Client: The target is an AMIN domain-containing protein from Sulfurospirillum, possibly just one domain of it: MEGNTFKLIDDLSFYINQNEITIFTKDTKVRDFLIADPYKVVVDFKKVNSYATRTLDFKKAPFVSATLGDHDDFYRIAILLDGHYRYDIEAFKGGYIIKLK

The starting nanobody, numbered sequentially along its chain, is: QVQLVESGGGLVRPGGSLRLSCAASGSDFTPVLTGWYRQAPGKQRELVARILDDDRTSYADSVKGRFTISRDNAKNAVYLQMNSLKPEDTAVYYCNAIMTDDGVKAYWGQGTQVTVSS

Structure prediction before any mutation:
């Protein structure tokens, strides 16, 4: 009964519905942007821990996978998309909602 | 432990209305996201509507303008008002809640049948 929720690490999970992906986290977003070739929505968070690189495959079009990468001053969540989309991102109590357009 | 129970389904004529209720039982029901899903025979379950803890809502295109999700925190309940019902709205409707106070946990109800038929 948990087919829409995907856990990456204890304190960071995803919830996917159609063209919407939610990042459940207590961490503060620093920035977000889209990159190409391949298309990814990238979200950087203030670093509160050190993290090993991890990839989570969703198999939930349009969202293919998410990869966590650790950096000096932040960690990065890169969400691989199945094509070219625009997006909006909004904060809420549980984290951040990304809607593809 | 949280249990969700849907009610309010039934048989209704096209153009009619129904109001679904989802009641939470158990302690400390403080979801960050609650929603209604539906599943018709032979089809995948789809999100119908969701409401955030700050009352922002989102709807599937197929129900916009006809369905309204709402919440009553005093009753630990979430509702789906369904107006102008169509045969294509026939499905089992499930309520869902996401809580994040001790990790991310999803809770689902058992479902309530809605049938729209002449």
């Amino acid at each position: 009964m948990e087919g829409n929720t995907f856990k990456l690490i204890d304190d960071l999970s995803f919830y996917i519905n159609q063209n919407e992906i939610t990042i459940f986290t207590k961490d503060t977003k620093v920035r977000d942007f889209l990159i190409a070739d391949p298309y990814k929505v990238v979200v950087d968070f203030k670093k509160v821990n050190s993290y090993a690189t991890r990839t989570l495959d969703f198999k939930k079009a349009p969202f293919v996978s998410a990869t966590l990468g650790d950096h000096d001053d932040f960690y990065r969540i890169a969400i691989l998309l199945d094509g070219h989309y625009r997006y909006d991102i909004e904060a809420f109590k549980g984290g951040y909602i990304i809607k593809l357009k | 432990q949280v249990q969700l129970v849907e009610s309010g389904g039934g048989l209704v004529r096209p153009g009619g209305s129904l109001r679904l209720s989802c009641a939470a039982s158990g302690s400390d029901f403080t979801p960050v996201l609650t929603g209604w899903y539906r599943q018709a025979p032979g089809k995948q379950r789809e999100l119908v509507a969701r409401i955030l803890d700050d009352d922002r809502t989102s709807y599937a295109d197929s129900v916009k303008g006809r369905f309204t999700i709402s919440r009553d925190n005093a009753k630990n309940a979430v509702y789906l008002q369904m107006n102008s019902l169509k045969p294509e709205d026939t499905a089992v409707y499930y309520c869902n809640a996401i809580m994040t106070d001790d990790g991310v946990k999803a809770y689902w109800g058992q479902g309530t049948q809605v049938t729209v038929s002449s």

Consultant: All structures and effects on binding here are computed, from a model's assessment of the interface, rather than measured.

Client: The first mutant changes T to S at position 30, V to Q at position 32 and T to M at position 34, all in CDR1. What happens?

Consultant: It is predicted to destabilize the complex. Of these residues, only V32 has steady contacts, against the target's F24, F92, K93 and G94. The mutant has no reliable pose, and no single change can be blamed. The starting design remains the current lead.

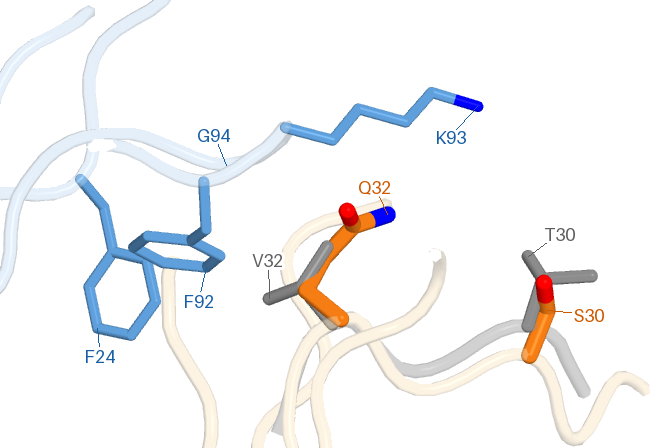
V to Q at position 32 and T to S at position 30 near target F24, F92, K93 and G94, with old side chains gray, new ones orange and target residues blue. Throughout, dashed lines are the polar contacts of just the one model drawn; the text counts only contacts that most of the models share.

Client: What about D to N at position 53, in CDR2?

Consultant: This is computed to be unfavorable. D53 rests against K93 in a target loop, whereas the mutant cannot be placed with confidence. Asparagine is similar in shape but neutral, so the negative charge beside that lysine probably matters.

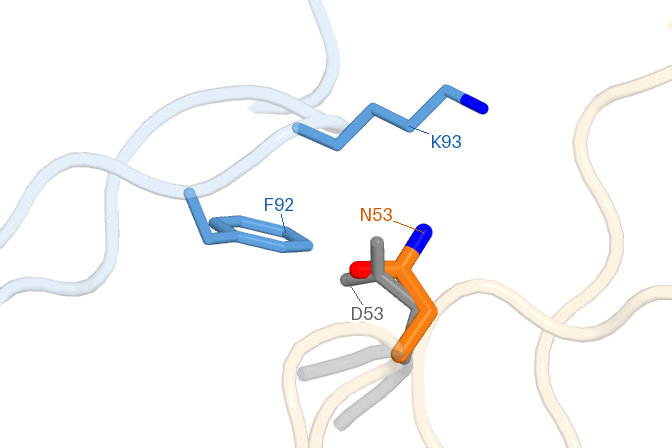
D to N at position 53, with target F92 and K93.

Client: In CDR3, take N to R at position 96, I to W at position 98 and A to K at position 106.

Consultant: The modelled interface deteriorates sharply. I98 lies against target F24, while the other two have no steady partner. No dependable pose emerges. Three larger side chains may crowd this face, but their effects cannot be separated.

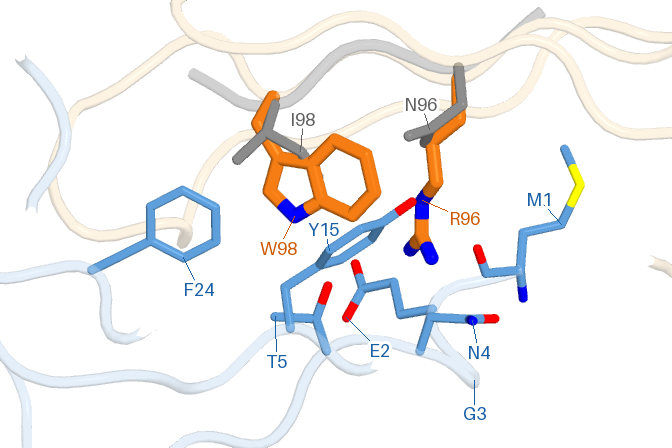
I to W at position 98 and N to R at position 96, laid onto the earlier pose, near target T5, Y15 and F24.

Client: And V to K at position 32, alone?

Consultant: That mutant is predicted to bind more tightly and becomes the current lead. K32 keeps valine's contact with target F24 but leaves F92, K93 and G94. The pose shifts: binder L33 gains target T22 and F92, and framework R45 reaches target M1, while framework L47 loses target N17. Lysine forms no salt bridge, so the benefit may come from this reseating.

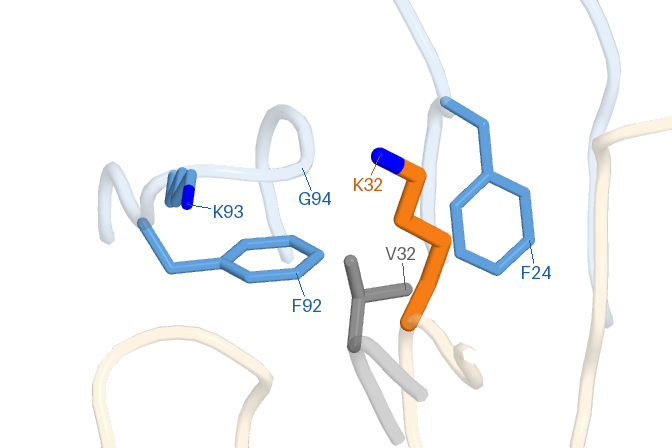
V to K at position 32, with target F24, F92, K93 and G94.

Client: Next come D to L at position 54, T to A at position 100 and V to A at position 104.

Consultant: Together they are computed to be unfavorable. In CDR2, D54 touches target F92 and hydrogen bonds to the K93 backbone; leucine does neither. In CDR3, A100 loses threonine's contact with target F24, and A104 keeps F24 but gives up T5, F6 and S13. New hydrogen bonds to target Q18 and K93 apparently fail to offset these and other losses.

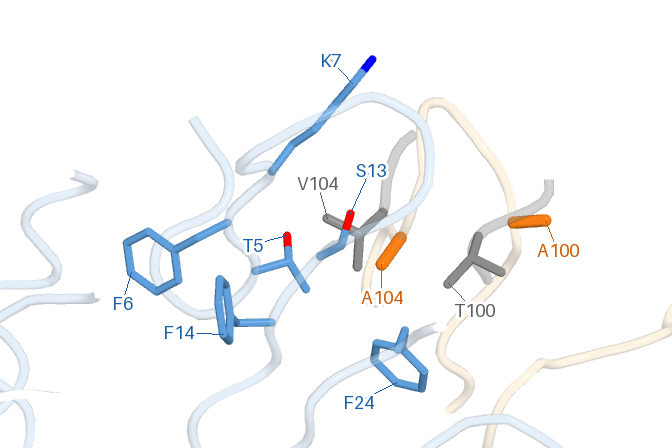
V to A at position 104 and T to A at position 100, with target T5, F6, S13 and F24.

Client: How does V to S at position 104 fare?

Consultant: It is predicted to destabilize the complex severely. Valine covers T5, F6, S13 and F24 on the target's strands, and with serine the pose becomes uncertain. A small, polar side chain likely leaves that patch poorly filled.

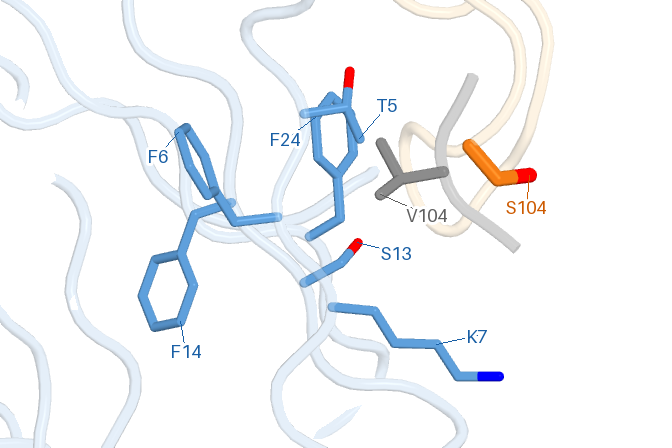
V to S at position 104, with target T5, F6, S13 and F24.

Client: Back in CDR2, what does R to I at position 56 do?

Consultant: The mutant is predicted to bind much more weakly. R56 forms a salt bridge with target E90, hydrogen bonds to the A91 backbone and leans on F92. Isoleucine offers neither charge nor a side-chain donor, which plausibly explains why no convincing pose remains.

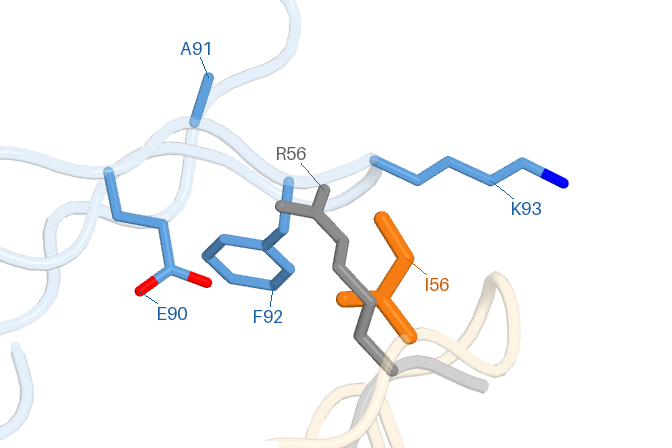
R to I at position 56, with target E90, A91 and F92.

Client: And L to F at position 52?

Consultant: The modelled interface deteriorates greatly. Phenylalanine touches target F92 and I97 just as leucine does, but other contacts rearrange. Binder L33 trades target T22 for I97, framework Y37 loses its hydrogen bond to target Y15, and binder D53 leaves F92. The ring may be too bulky for this hydrophobic spot.

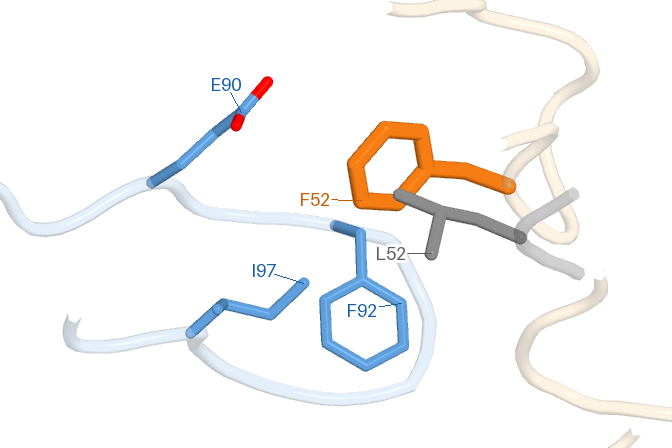
L to F at position 52, with target E90, F92 and I97.

Client: What follows from L to R at position 33?

Consultant: It is computed to be highly unfavorable. L33 sits among the target's Y15, T22, F24 and F92, and the arginine mutant finds no trustworthy pose. Burying a long, charged side chain in that largely aromatic patch is probably costly.

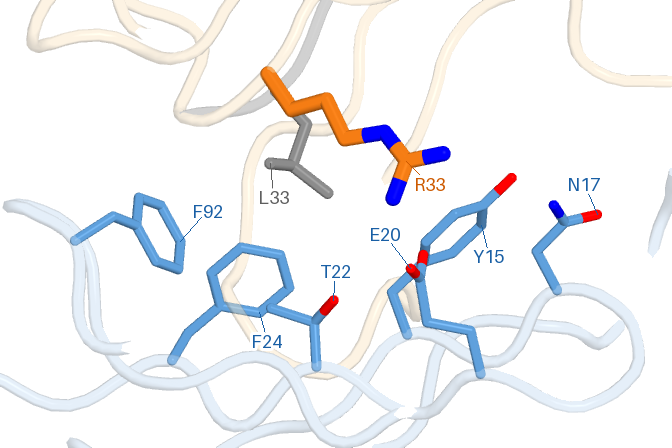
L to R at position 33, laid onto the earlier pose, with target Y15, T22, F24 and F92.

Client: Suppose the change is T to V at position 100.

Consultant: Weaker binding is predicted. Valine swaps threonine's hydroxyl for a methyl group, and both rest on target F24, so the contacts do not explain the result.

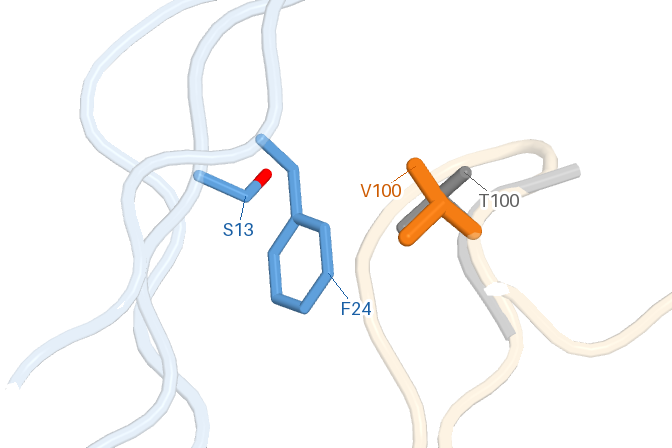
T to V at position 100, with target S13 and F24.

Client: What about I to E at position 98?

Consultant: This is predicted to destabilize the complex strongly. I98 lies on the rings of target Y15 and F24, and the mutant has no well-defined pose. A carboxylate there would likely shed water without gaining a compensating charge.

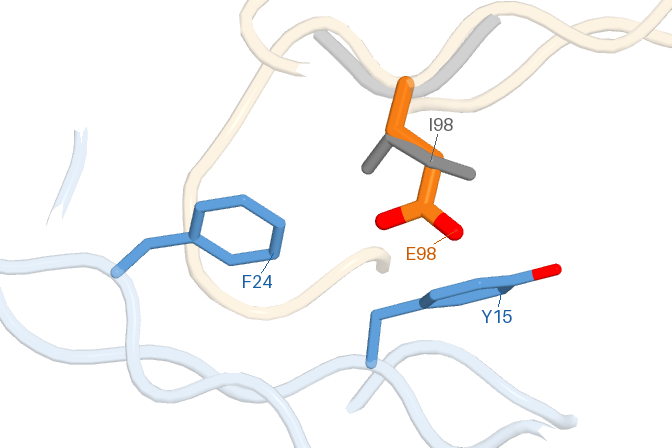
I to E at position 98, laid onto the earlier pose, with target Y15 and F24.

Client: And A to N at position 106?

Consultant: The modelled interface deteriorates. Alanine only grazes target T5; asparagine makes fuller contact, but binder L33 loses target T22. The extra bulk at this edge may disturb packing nearer the center.

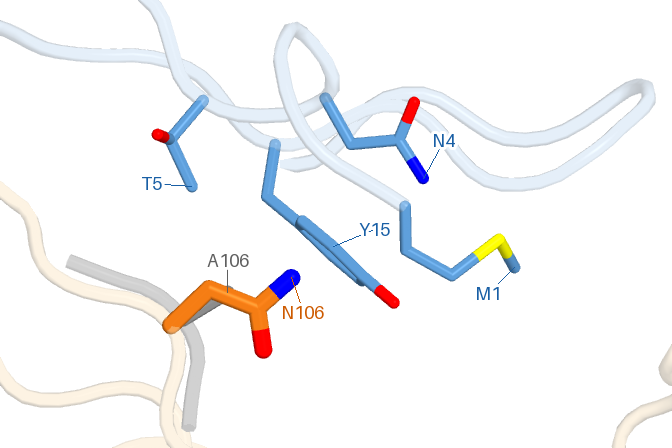
A to N at position 106, with target T5 and Y15.

Client: What does V to P at position 104 give?

Consultant: It is predicted to stabilize the complex, making this the current lead. Proline keeps target T5, F6 and S13, exchanges F24 for K7, and gains a hydrogen bond from its backbone to T5. Unlike serine, it retains a nonpolar surface, and its ring may hold CDR3 in a suitable shape.

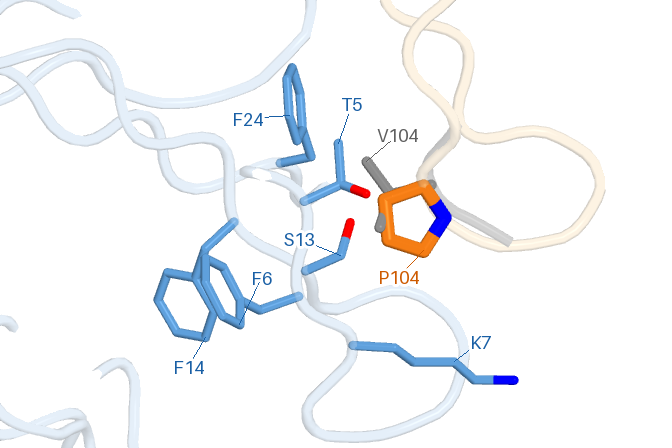
V to P at position 104, with target T5, F6, K7, S13 and F24.

Client: Now combine F to L at position 29, L to I at position 33 and I to V at position 98.

Consultant: The combination is predicted to bind more weakly. Position 29 has no steady contact either way. I33 keeps target Y15, T22 and F24 but loses F92, while V98 retains Y15 and F24. Binder Y37 and N96 gain hydrogen bonds to target N17 and Y15, respectively, so the contacts point to no clear cause.

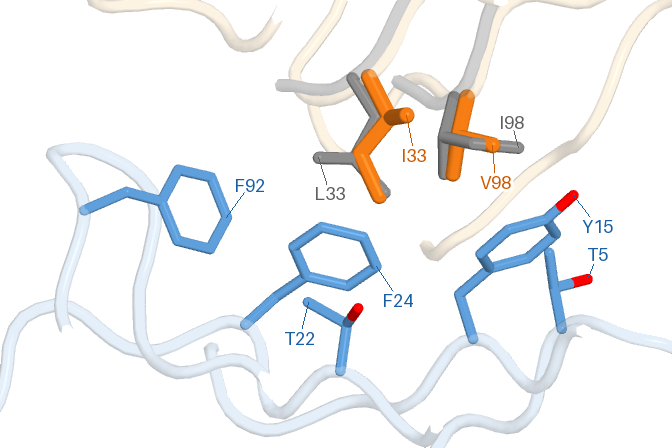
L to I at position 33 and I to V at position 98, with target Y15, T22, F24 and F92.

Client: How about K to A at position 105?

Consultant: Predicted binding is essentially unchanged, and the current lead stays. Both residues merely brush target T5, suggesting that this CDR3 side chain contributes little.

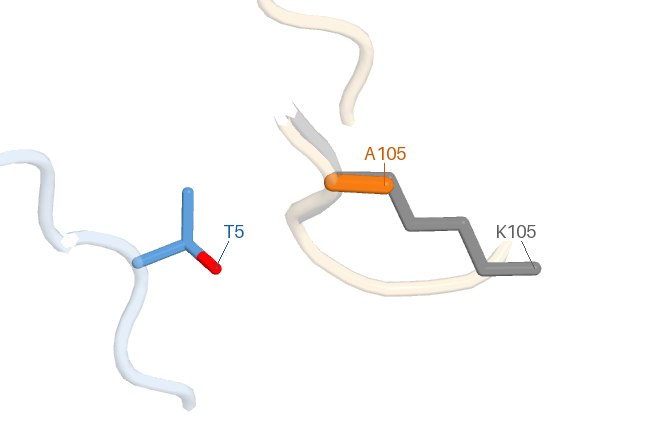
K to A at position 105, with target T5.

Client: And S to N at position 58, in CDR2?

Consultant: This is computed to be favorable and is carried forward as the current lead. Serine has no steady partner, but the longer asparagine hydrogen bonds to target E90, plausibly reinforcing the salt bridge from binder R56. In the framework, Y37 also meets target N17, and the R45 backbone hydrogen bonds to target Q18.

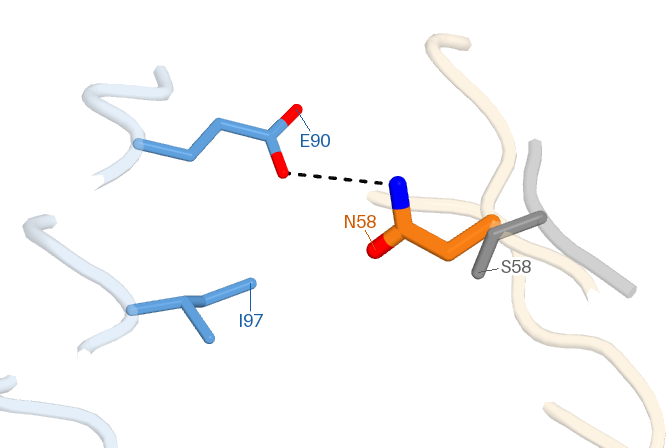
S to N at position 58, with target E90 and I97.

Client: Consider N to K at position 58, N to W at position 96 and P to Q at position 104.

Consultant: The modelled interface deteriorates badly. The changes replace N58, which bonds to target E90, P104, which fits against target T5, F6, K7 and S13, and N96, which just skims target Y15. No reliable pose results. Polar glutamine at 104 recalls the serine mutant, but any of the three could be responsible.

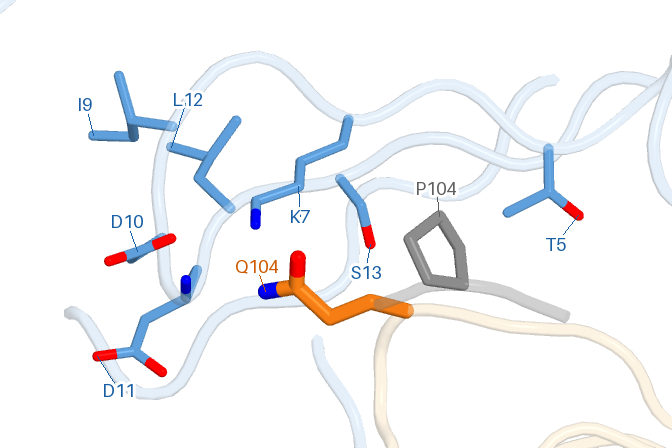
P to Q at position 104, with target T5, K7 and S13.

Client: What does L to I at position 33 do by itself?

Consultant: It is computed to be roughly neutral, so leucine stays. Isoleucine holds target F24 and F92 but drops Y15 and T22. Binder R50 gains target I97, and binder Y37 loses its hydrogen bond to Y15. The site seems to tolerate a similar hydrophobic side chain, so this change may not account for the earlier combination's decline.

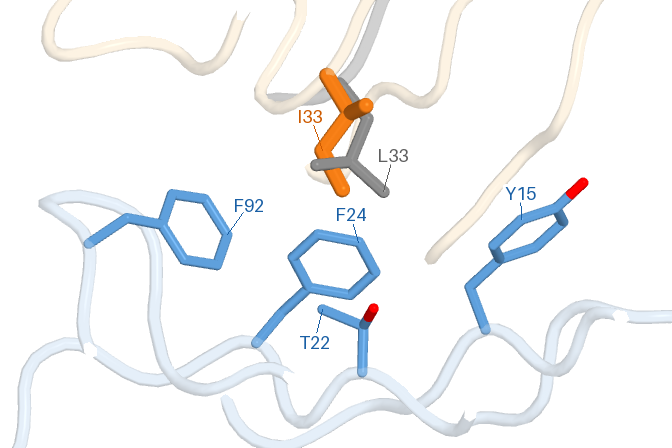
L to I at position 33, with target Y15, T22, F24 and F92.

Client: Then there are T to L at position 34, I to V at position 98 and M to T at position 99.

Consultant: This mutant is predicted to bind more tightly and becomes the current lead. V98 preserves isoleucine's contacts with target Y15 and F24, while positions 34 and 99 have no steady contacts before or after. Binder Y37 switches its hydrogen bond from target Y15 to N17, and binder A106 settles against Y15. The benefit may be indirect, and no change can take sole credit, especially as V98 also appears in a less favorable combination.

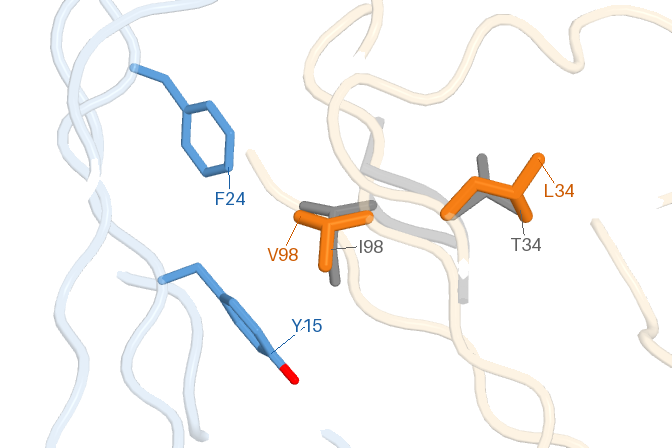
I to V at position 98 and T to L at position 34, with target Y15 and F24.

Client: Which design is best overall?

Consultant: That last one, with a confidently modelled interface and much tighter predicted binding than the start. It carries K32, L34, N58, V98, T99 and P104: QVQLVESGGGLVRPGGSLRLSCAASGSDFTPKLLGWYRQAPGKQRELVARILDDDRTNYADSVKGRFTISRDNAKNAVYLQMNSLKPEDTAVYYCNAVTTDDGPKAYWGQGTQVTVSS

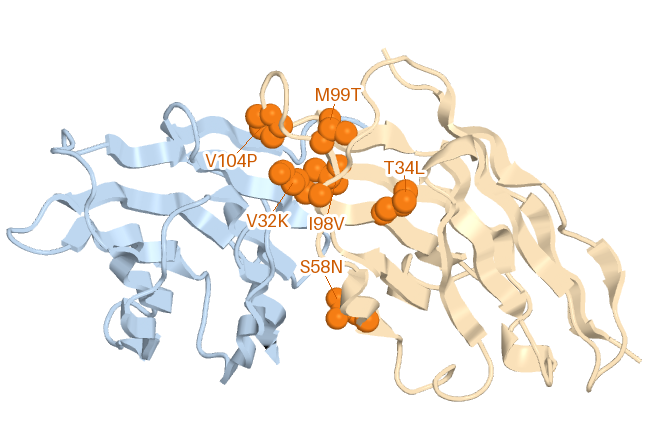
The whole final complex, target pale blue and binder pale orange, with side chains that differ from the start as orange spheres.

Client: So what does this target want from a binder?

Consultant: The predictions favor medium-sized aliphatic side chains on its aromatic surface: leucine or isoleucine at binder position 33 against F24 and F92, valine or isoleucine at 98 against Y15 and F24, and leucine at 52 against F92 and I97. Beside F24, they prefer lysine to valine at 32 and threonine to valine at 100. Proline at 104 suits the target's T5, F6, K7 and S13.

Around that core, they favor matched polar partners: binder R56 and N58 for target E90, and binder D53 by target K93. Binder R50 also pairs with target E20, and binder D54 with the K93 backbone, though neither is tested alone.

They argue against arginine at 33, glutamate at 98, an aromatic ring at 52, serine at 104, asparagine at 106, and removing the charge at 53 or 56.